# Tuning a nanobody against ribonuclease HII

On ribonuclease HII from Nitrosococcus oceani, this nanobody covers a patch of β-strands, their neighbouring loops and a bit of helix. The strands carry mostly aliphatic side chains plus an arginine, with more polar residues around them.

Target sequence: MLLDGGILSTSVLGQRVAGVDEVGRGPLAGPVIAGAVILDPECPISGVKDSKQLTAPARERLAALIQAQAVAWALGRAEAAEIDQFNILQASLLAMERAISALSVVPDLVLVDGKHCPPTVCPVRAIVKGDQQIMAIGAASIVAKVARDAEMIAFEESYPGYGFGIHKGYPTRAHLAALKALGPCSIHRRSFRPVRRFLEA

Starting nanobody: QVQLQESGGGLVQAGGSLRLSCAASGSSISNAIAGWYRQAPGKQREFVAISYRSITVYAGSVKGRFTISRDNAKNTVYLQMNSLEPEDTAVYYCNVYLGNRDYWGQGTQVTVSA

The two are predicted to dock like this:
Amino acid sequence: MLLDGGILSTSVLGQRVAGVDEVGRGPLAGPVIAGAVILDPECPISGVKDSKQLTAPARERLAALIQAQAVAWALGRAEAAEIDQFNILQASLLAMERAISALSVVPDLVLVDGKHCPPTVCPVRAIVKGDQQIMAIGAASIVAKVARDAEMIAFEESYPGYGFGIHKGYPTRAHLAALKALGPCSIHRRSFRPVRRFLEA
Amino acid sequence: QVQLQESGGGLVQAGGSLRLSCAASGSSISNAIAGWYRQAPGKQREFVAISYRSITVYAGSVKGRFTISRDNAKNTVYLQMNSLEPEDTAVYYCNVYLGNRDYWGQGTQVTVSA
């Protein structure tokens, strides 16, 4: 529907809501990754939940469905060096900003999981536990989790011996033991205390 | 500055209905992100509904039972709550986000008896 002579059309194309969430704030290594997803309200996707509650195969299947049926989706990331430069909160917001900016469709409203909004020109609101309440945020969570897990699994080949394929960079006993034996590698977050302690000697 | 005054809370039996109102003063809220949040005792404040222009968004727990609306001429936001359950018992807060600032009402108690 086009505007004609100052008559406002019904707004069919301008009512896009993007959900945004990040994963990977807790790990000692690897990026923080954010997802941004605009869902089609006419194509609901059943079974979308917070990514923590899904099995890995279920999450992968849902990520593929989301990516095939979403109006738009995108990822953003902040690397370990950026996390060290800014801090984990600011790096997470940067990853979210990058995800929103990479969307092929400009959203009319952005809903972000958590307490803090990334900088954006779009109208934006943070929703505490939004991934449990808002389908678009849950979808963003799933896409980001699948992407980050896949990258950490691939890092097992690039950085053998740390166990990244299993613990995804989280501070497990196995990861801390590997840090003691091998020292930090280039994707370790050097500003995080469990990593920094092996640099101060 | 935006001031918000909620009304319409109270005690209702399960299955009943209530309509909350939030009258805003100080500035027009026609271009604001307006919403309702709630907080049960001992729990975190949680999102209920948001209205922005023609967009409405609902928490999954209330979708289909609650309806957010607004009357821009009266500078007022509403929450129609149907099929109320005891789990809906909480203090309900009106929120307006305008000019990069959050404005909050003082809250209105909703109690749903079994």

Numbering runs sequentially along each chain and follows no antibody scheme. All structures and outcomes here are model predictions, untested at the bench. Each mutant is built on the current lead, initially the starting nanobody.

## I55R and Y97N

Binder Ile55, in CDR2, rests against target Gln15, Val17 and Leu109, while Tyr97, in CDR3, lies against target Arg125. Following I55R and Y97N, predicted binding is reduced. No reliable pose emerges. Putting a charge beside aliphatic residues is a plausible cost, though either swap could be responsible.

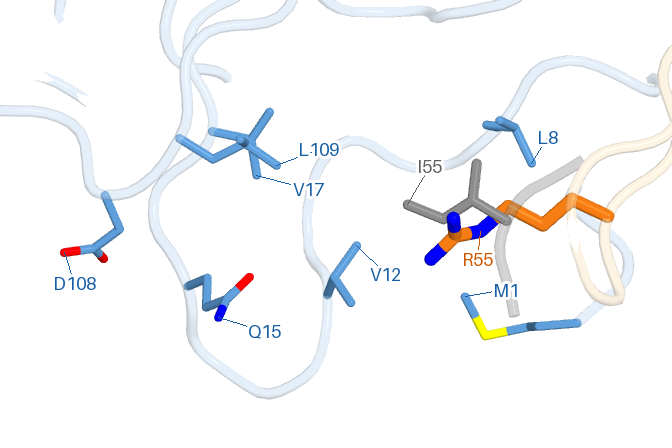
I55R near target Gln15, Val17 and Leu109, with the old side chain gray, the new one orange and target residues blue. Each close-up shows one of several predicted models, with close polar atoms joined by dashes; the text follows the consensus of the predictions, so the two can differ.

## I50M, Y52V and D102Q

In CDR2, Ile50 grazes target Leu109, Leu111 and Ile127, and Tyr52 covers target Leu109 and Pro123. CDR3's Asp102 forms a salt bridge with target Arg125. Under these swaps, predicted affinity goes down. The binder's placement becomes uncertain, perhaps because it gives up both a ring and a charge pair.

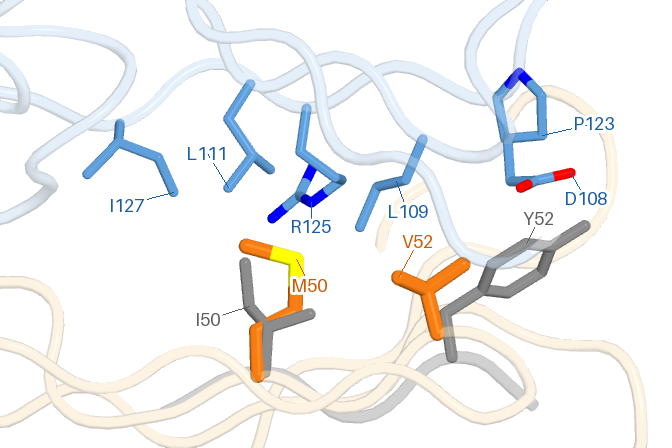
I50M and Y52V, overlaid on the earlier pose, near target Leu109, Leu111 and Pro123.

## S54N and Y97K

Ser54 in CDR2 hydrogen-bonds to target Gln15, and binder Tyr97 leans on target Arg125. This pair of swaps is expected to weaken affinity. There is no dependable complex to inspect, but lysine may repel the arginine.

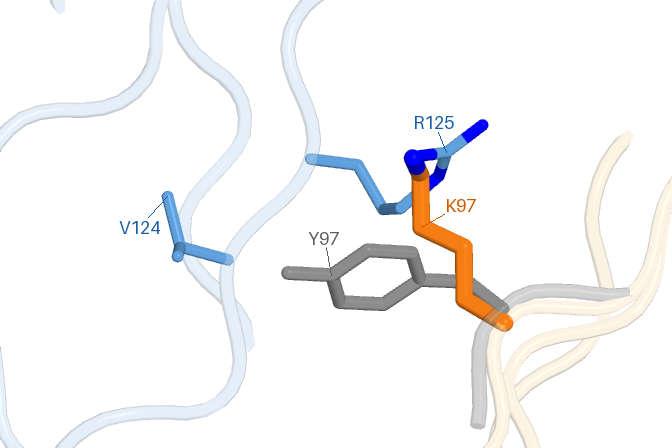
Y97K, overlaid on the earlier pose, beside target Val124 and Arg125.

## N95Y

Asn95 in CDR3 hydrogen-bonds to target Arg125. Grafting N95Y onto the current lead loosens its modelled grip and leaves the pose unresolved. Tyrosine is probably too bulky to reproduce the short amide's bond.

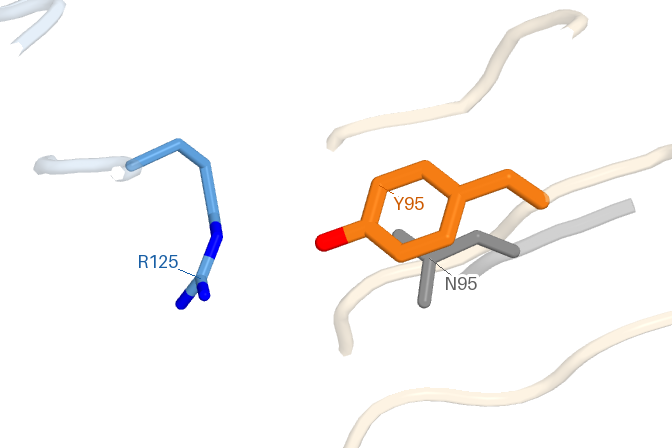
N95Y beside target Arg125.

## I50L and S54T

Binder Ile50 skims target Leu109, Leu111 and Ile127, and binder Ser54 bonds to target Gln15. The prediction for this mutant is a large improvement, so it becomes the current lead.

Binder Leu50 keeps the same light contacts, while Thr54 only brushes target Gly14 and Gln15. In the framework, the Gly60 backbone gains a hydrogen bond to target Gln133, and Tyr37 loses its bond to target Arg125. The binder may be seated a little differently, but the local contacts don't explain the gain.

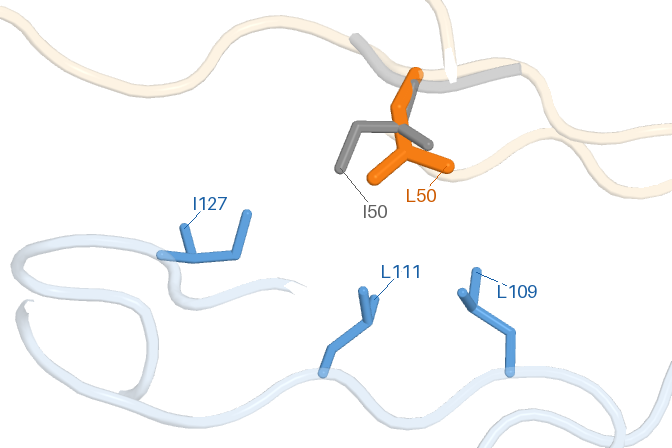
I50L facing target Leu109, Leu111 and Ile127.

## L50F and Y52W

Binder Leu50 sits lightly over the target's aliphatic patch, and binder Tyr52 now rests on target Pro123. Following these swaps, computed binding is greatly reduced. No convincing pose is found, possibly because the larger rings crowd the interface.

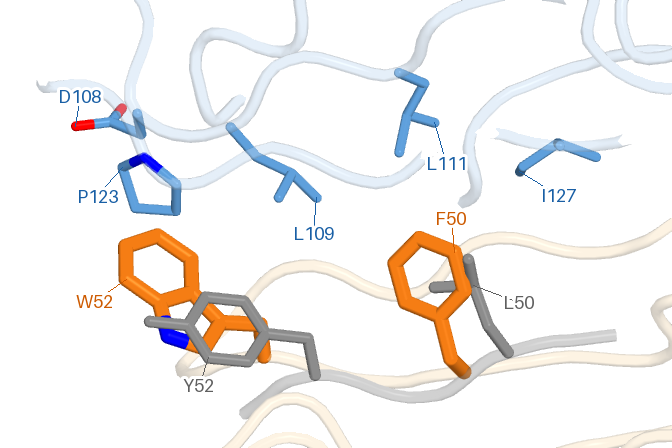
L50F and Y52W near target Leu109, Leu111 and Pro123.

## Y52W, V57I and A59Q

Within CDR2, Tyr52 meets target Pro123, Val57 meets target Leu111 and Ile134, and Ala59 meets target Gln133. Under these swaps, expected affinity drops sharply. The binding geometry is uncertain. Every swap adds bulk, so crowding is again a reasonable guess.

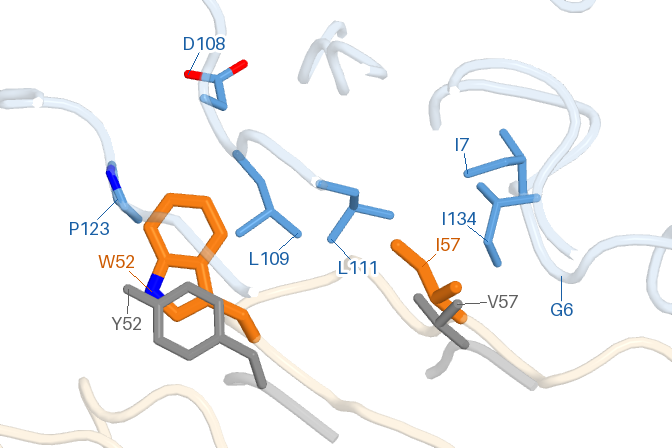
Y52W and V57I near target Leu111, Pro123 and Ile134.

## Y52F

Binder Tyr52 lies on target Pro123, and this swap removes only its hydroxyl. Y52F improves predicted affinity and joins the current lead. The new ring contacts target Leu109 as well as Pro123, suggesting that this nonpolar spot suits a ring with no polar group to desolvate.

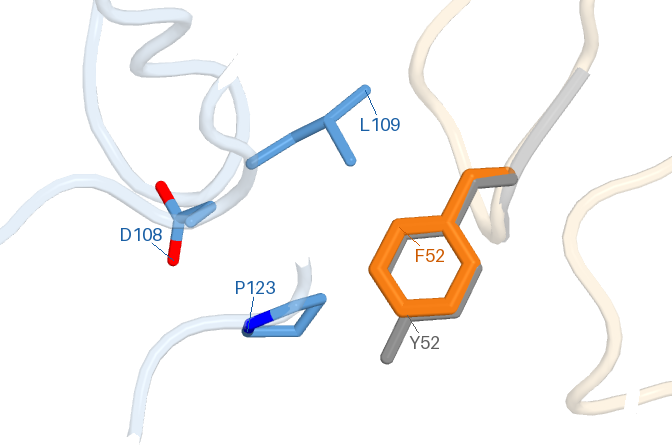
Y52F beside target Asp108, Leu109 and Pro123.

## V57I and D102A

Binder Val57 touches target Leu111 and Ile134, and binder Asp102 pairs with target Arg125. Grafting both swaps onto the current lead greatly loosens its predicted grip. The new isoleucine keeps target Leu111 and trades Ile134 for Val17, while the alanine makes no lasting contact. The lost salt bridge is the likelier cause, though it isn't tested alone.

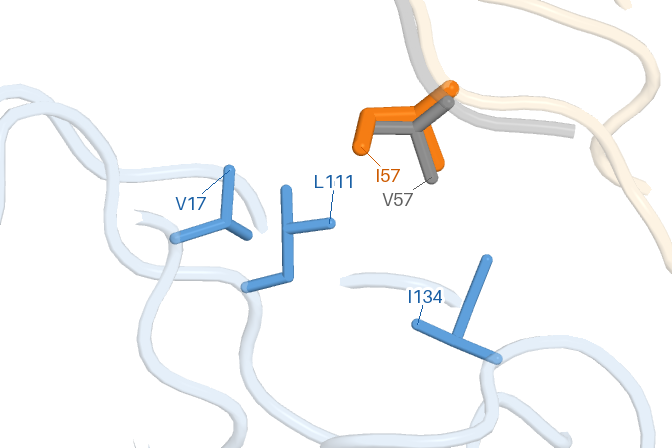
V57I among target Val17, Leu111 and Ile134.

## I33L, F52I and T54H

Ile33 in CDR1 presses on target Arg125, binder Phe52 covers target Leu109 and Pro123, and binder Thr54 grazes target Gly14 and Gln15. This mutant is modelled as a large step back from the current lead. Without a trustworthy pose, losing the ring is only one candidate explanation.

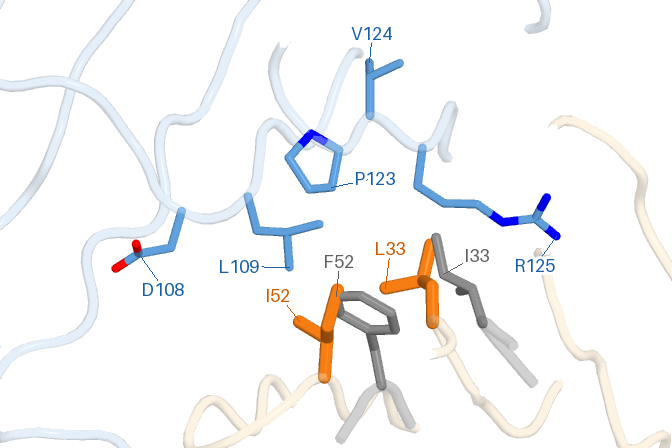
I33L and F52I near target Leu109, Pro123 and Arg125.

## T54E and I55A

Binder Thr54 skims target Gly14 and Gln15, while binder Ile55 nestles against target Gln15, Val17 and Leu109. Following these swaps, predicted binding is much reduced. The glutamate just reaches target Gln15, and the alanine only brushes Gln15 and Val17. Binder Val57 picks up target Val17, but that probably cannot replace the isoleucine's packing.

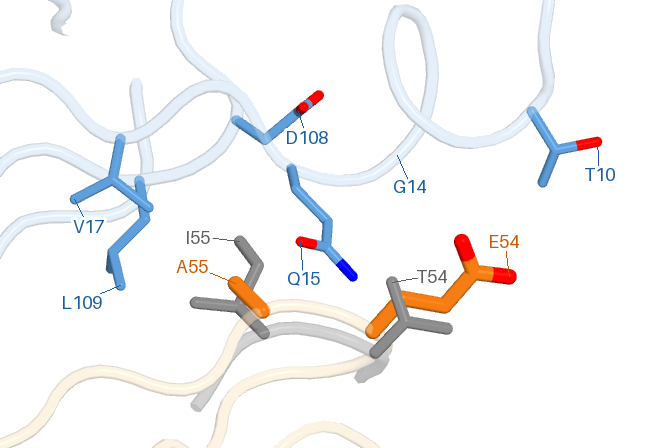
T54E and I55A near target Gly14, Gln15, Val17 and Leu109.

## F52I and D102E

Binder Phe52 sits on target Leu109 and Pro123, and binder Asp102 bridges to target Arg125. Under these swaps, computed affinity falls steeply, with no settled pose. Charge is conserved, which points to shape: the missing ring, the longer acid or both.

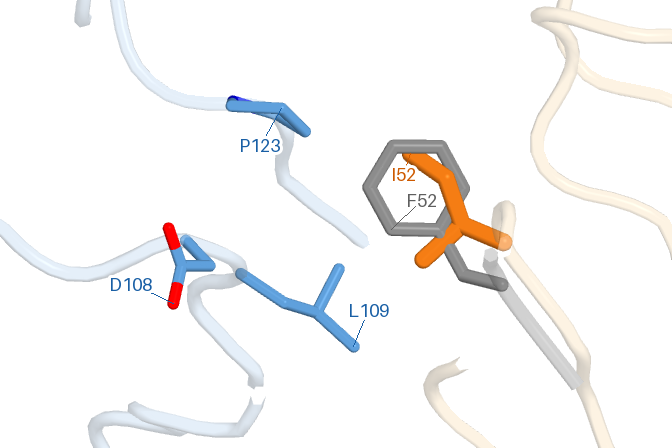
F52I beside target Asp108, Leu109 and Pro123.

## L50I, F52H and T54S

Binder Leu50 and Thr54, both in light contact, revert to their starting residues, and histidine replaces Phe52 over target Leu109 and Pro123. The combination greatly weakens predicted affinity. The complex is poorly defined. Undoing the earlier gain probably hurts, and a polar ring may too.

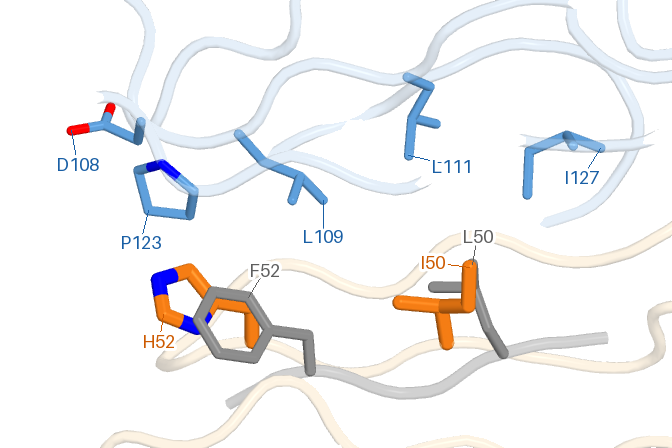
L50I and F52H near target Leu109, Leu111 and Pro123.

## N95Y and D102H

Binder Asn95 and Asp102 hold target Arg125 by a hydrogen bond and a salt bridge, respectively. Adding these swaps to the current lead severely loosens its modelled grip. No clear pose remains, plausibly because the arginine's small polar partners give way to rings.

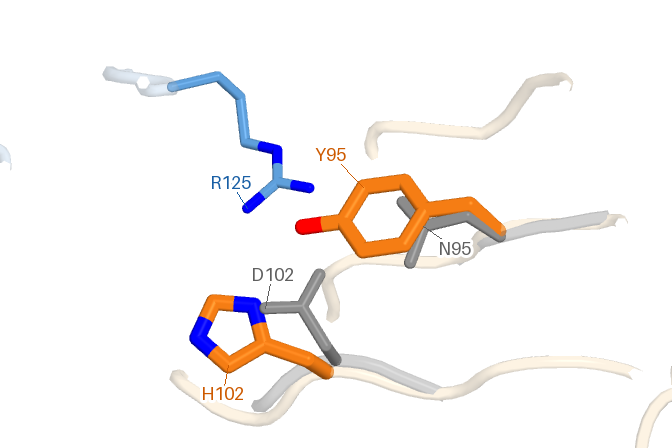
N95Y and D102H, overlaid on the earlier pose, around target Arg125.

## F52P, Y58R and Y97F

Binder Phe52 covers target Leu109 and Pro123, CDR2's Tyr58 grazes target Gln133, and binder Tyr97 flanks target Arg125. The computed result is a major regression from the current lead. The new contacts can't be read reliably. Proline may distort CDR2, but the other swaps could contribute.

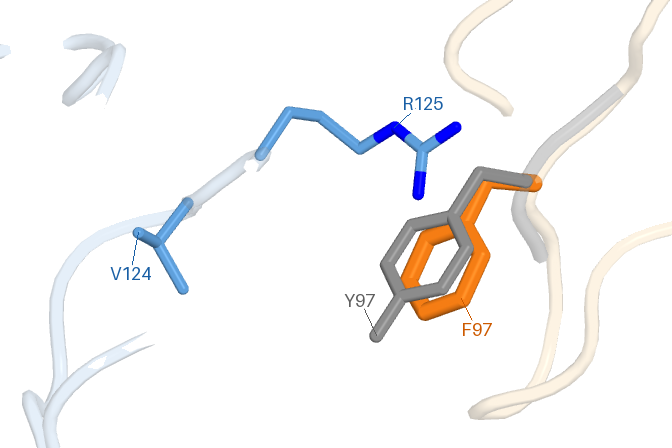
Y97F, overlaid on the earlier pose, beside target Val124 and Arg125.

## F52D and Y97R

Binder Phe52 lies against target Leu109 and Pro123, and binder Tyr97 against target Arg125. Following these swaps, expected binding is far weaker, and no credible pose appears. Both charges look badly placed: an acid on a nonpolar spot and an arginine beside another arginine.

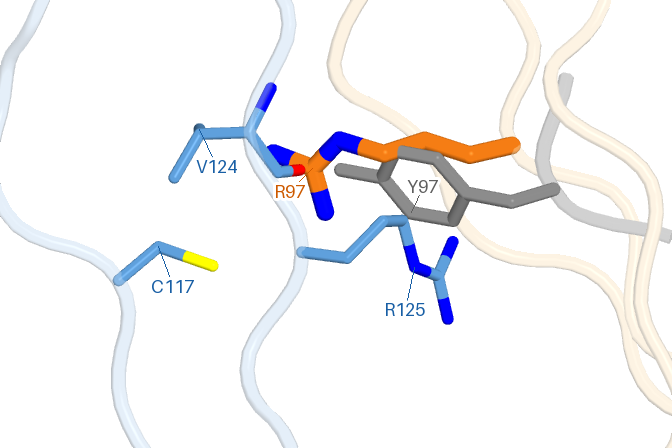
Y97R near target Cys117, Val124 and Arg125.

## L50I

Binder Leu50 lightly touches target Leu109, Leu111 and Ile127. Under L50I alone, predicted affinity goes down. Isoleucine grazes the same residues, so the contacts offer no explanation. Its branching next to the backbone may fit less comfortably.

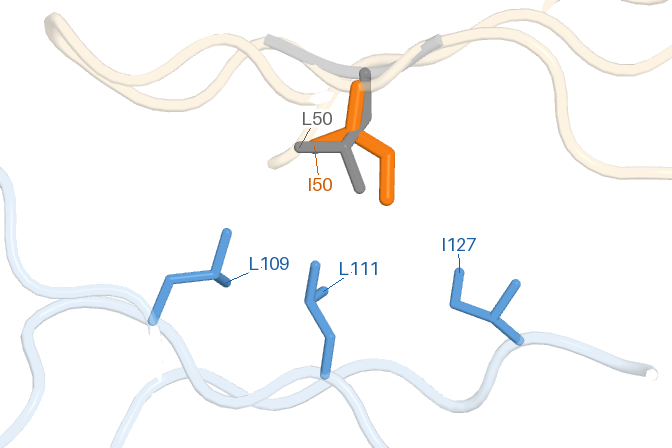
L50I facing target Leu109, Leu111 and Ile127.

## I33M, Y97E and N100R

Binder Ile33 and Tyr97 both lean on target Arg125, while Asn100 in CDR3 has no persistent contact. These swaps improve predicted affinity, and all are carried forward.

Binder Met33 reaches target Leu109 as well as Arg125. Binder Glu97 forms a salt bridge with that arginine, framework Tyr37 regains its hydrogen bond to it, and binder Arg100 makes no lasting contact. The added charge pair is an appealing explanation, but no mutant isolates it.

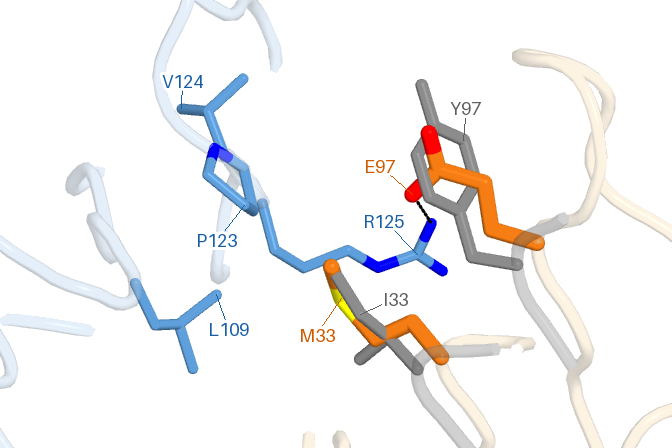
I33M and Y97E near target Leu109, Pro123 and Arg125.

## What this target wants from a binder

The best design overall carries I33M, I50L, Y52F, S54T, Y97E and N100R. It is predicted to bind far better than the start, with a confidently modelled interface.

Final nanobody: QVQLQESGGGLVQAGGSLRLSCAASGSSISNAMAGWYRQAPGKQREFVALSFRTITVYAGSVKGRFTISRDNAKNTVYLQMNSLEPEDTAVYYCNVELGRRDYWGQGTQVTVSA

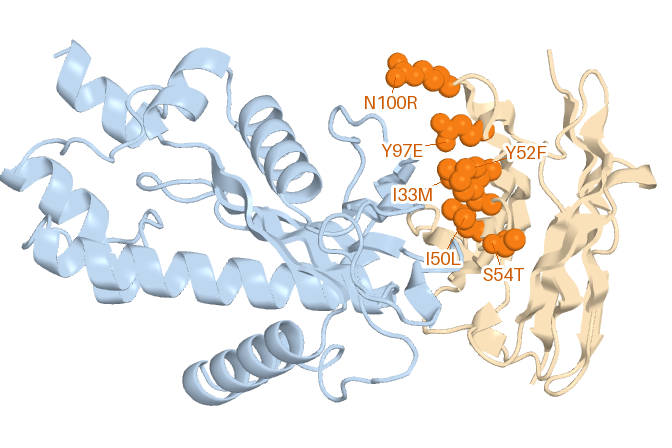
The whole final complex, with the target pale blue, the binder pale orange and side chains that differ from the start as orange spheres.

The predictions favor surrounding target Arg125 with acids and hydrogen-bond partners: binder Glu97, Asp102, Asn95 and Tyr37, with Met33 packed alongside.

Over the target's nonpolar patch, they favor well-fitted hydrophobic side chains. Single swaps support leucine over isoleucine at binder position 50 and phenylalanine over tyrosine at 52. Binder Phe47, Ile55 and Val57 supply further packing, while Ala59 and the Gly60 backbone engage target Gln133.

On the binder, the predictions argue against tyrosine at 95. They also disfavor mutants that put a positive charge at 97, replace Asp102, shrink Ile55 or make it charged, or give position 52 tryptophan, histidine or a nonaromatic residue. Those swaps come only in combination with others, so the case against each one is less certain.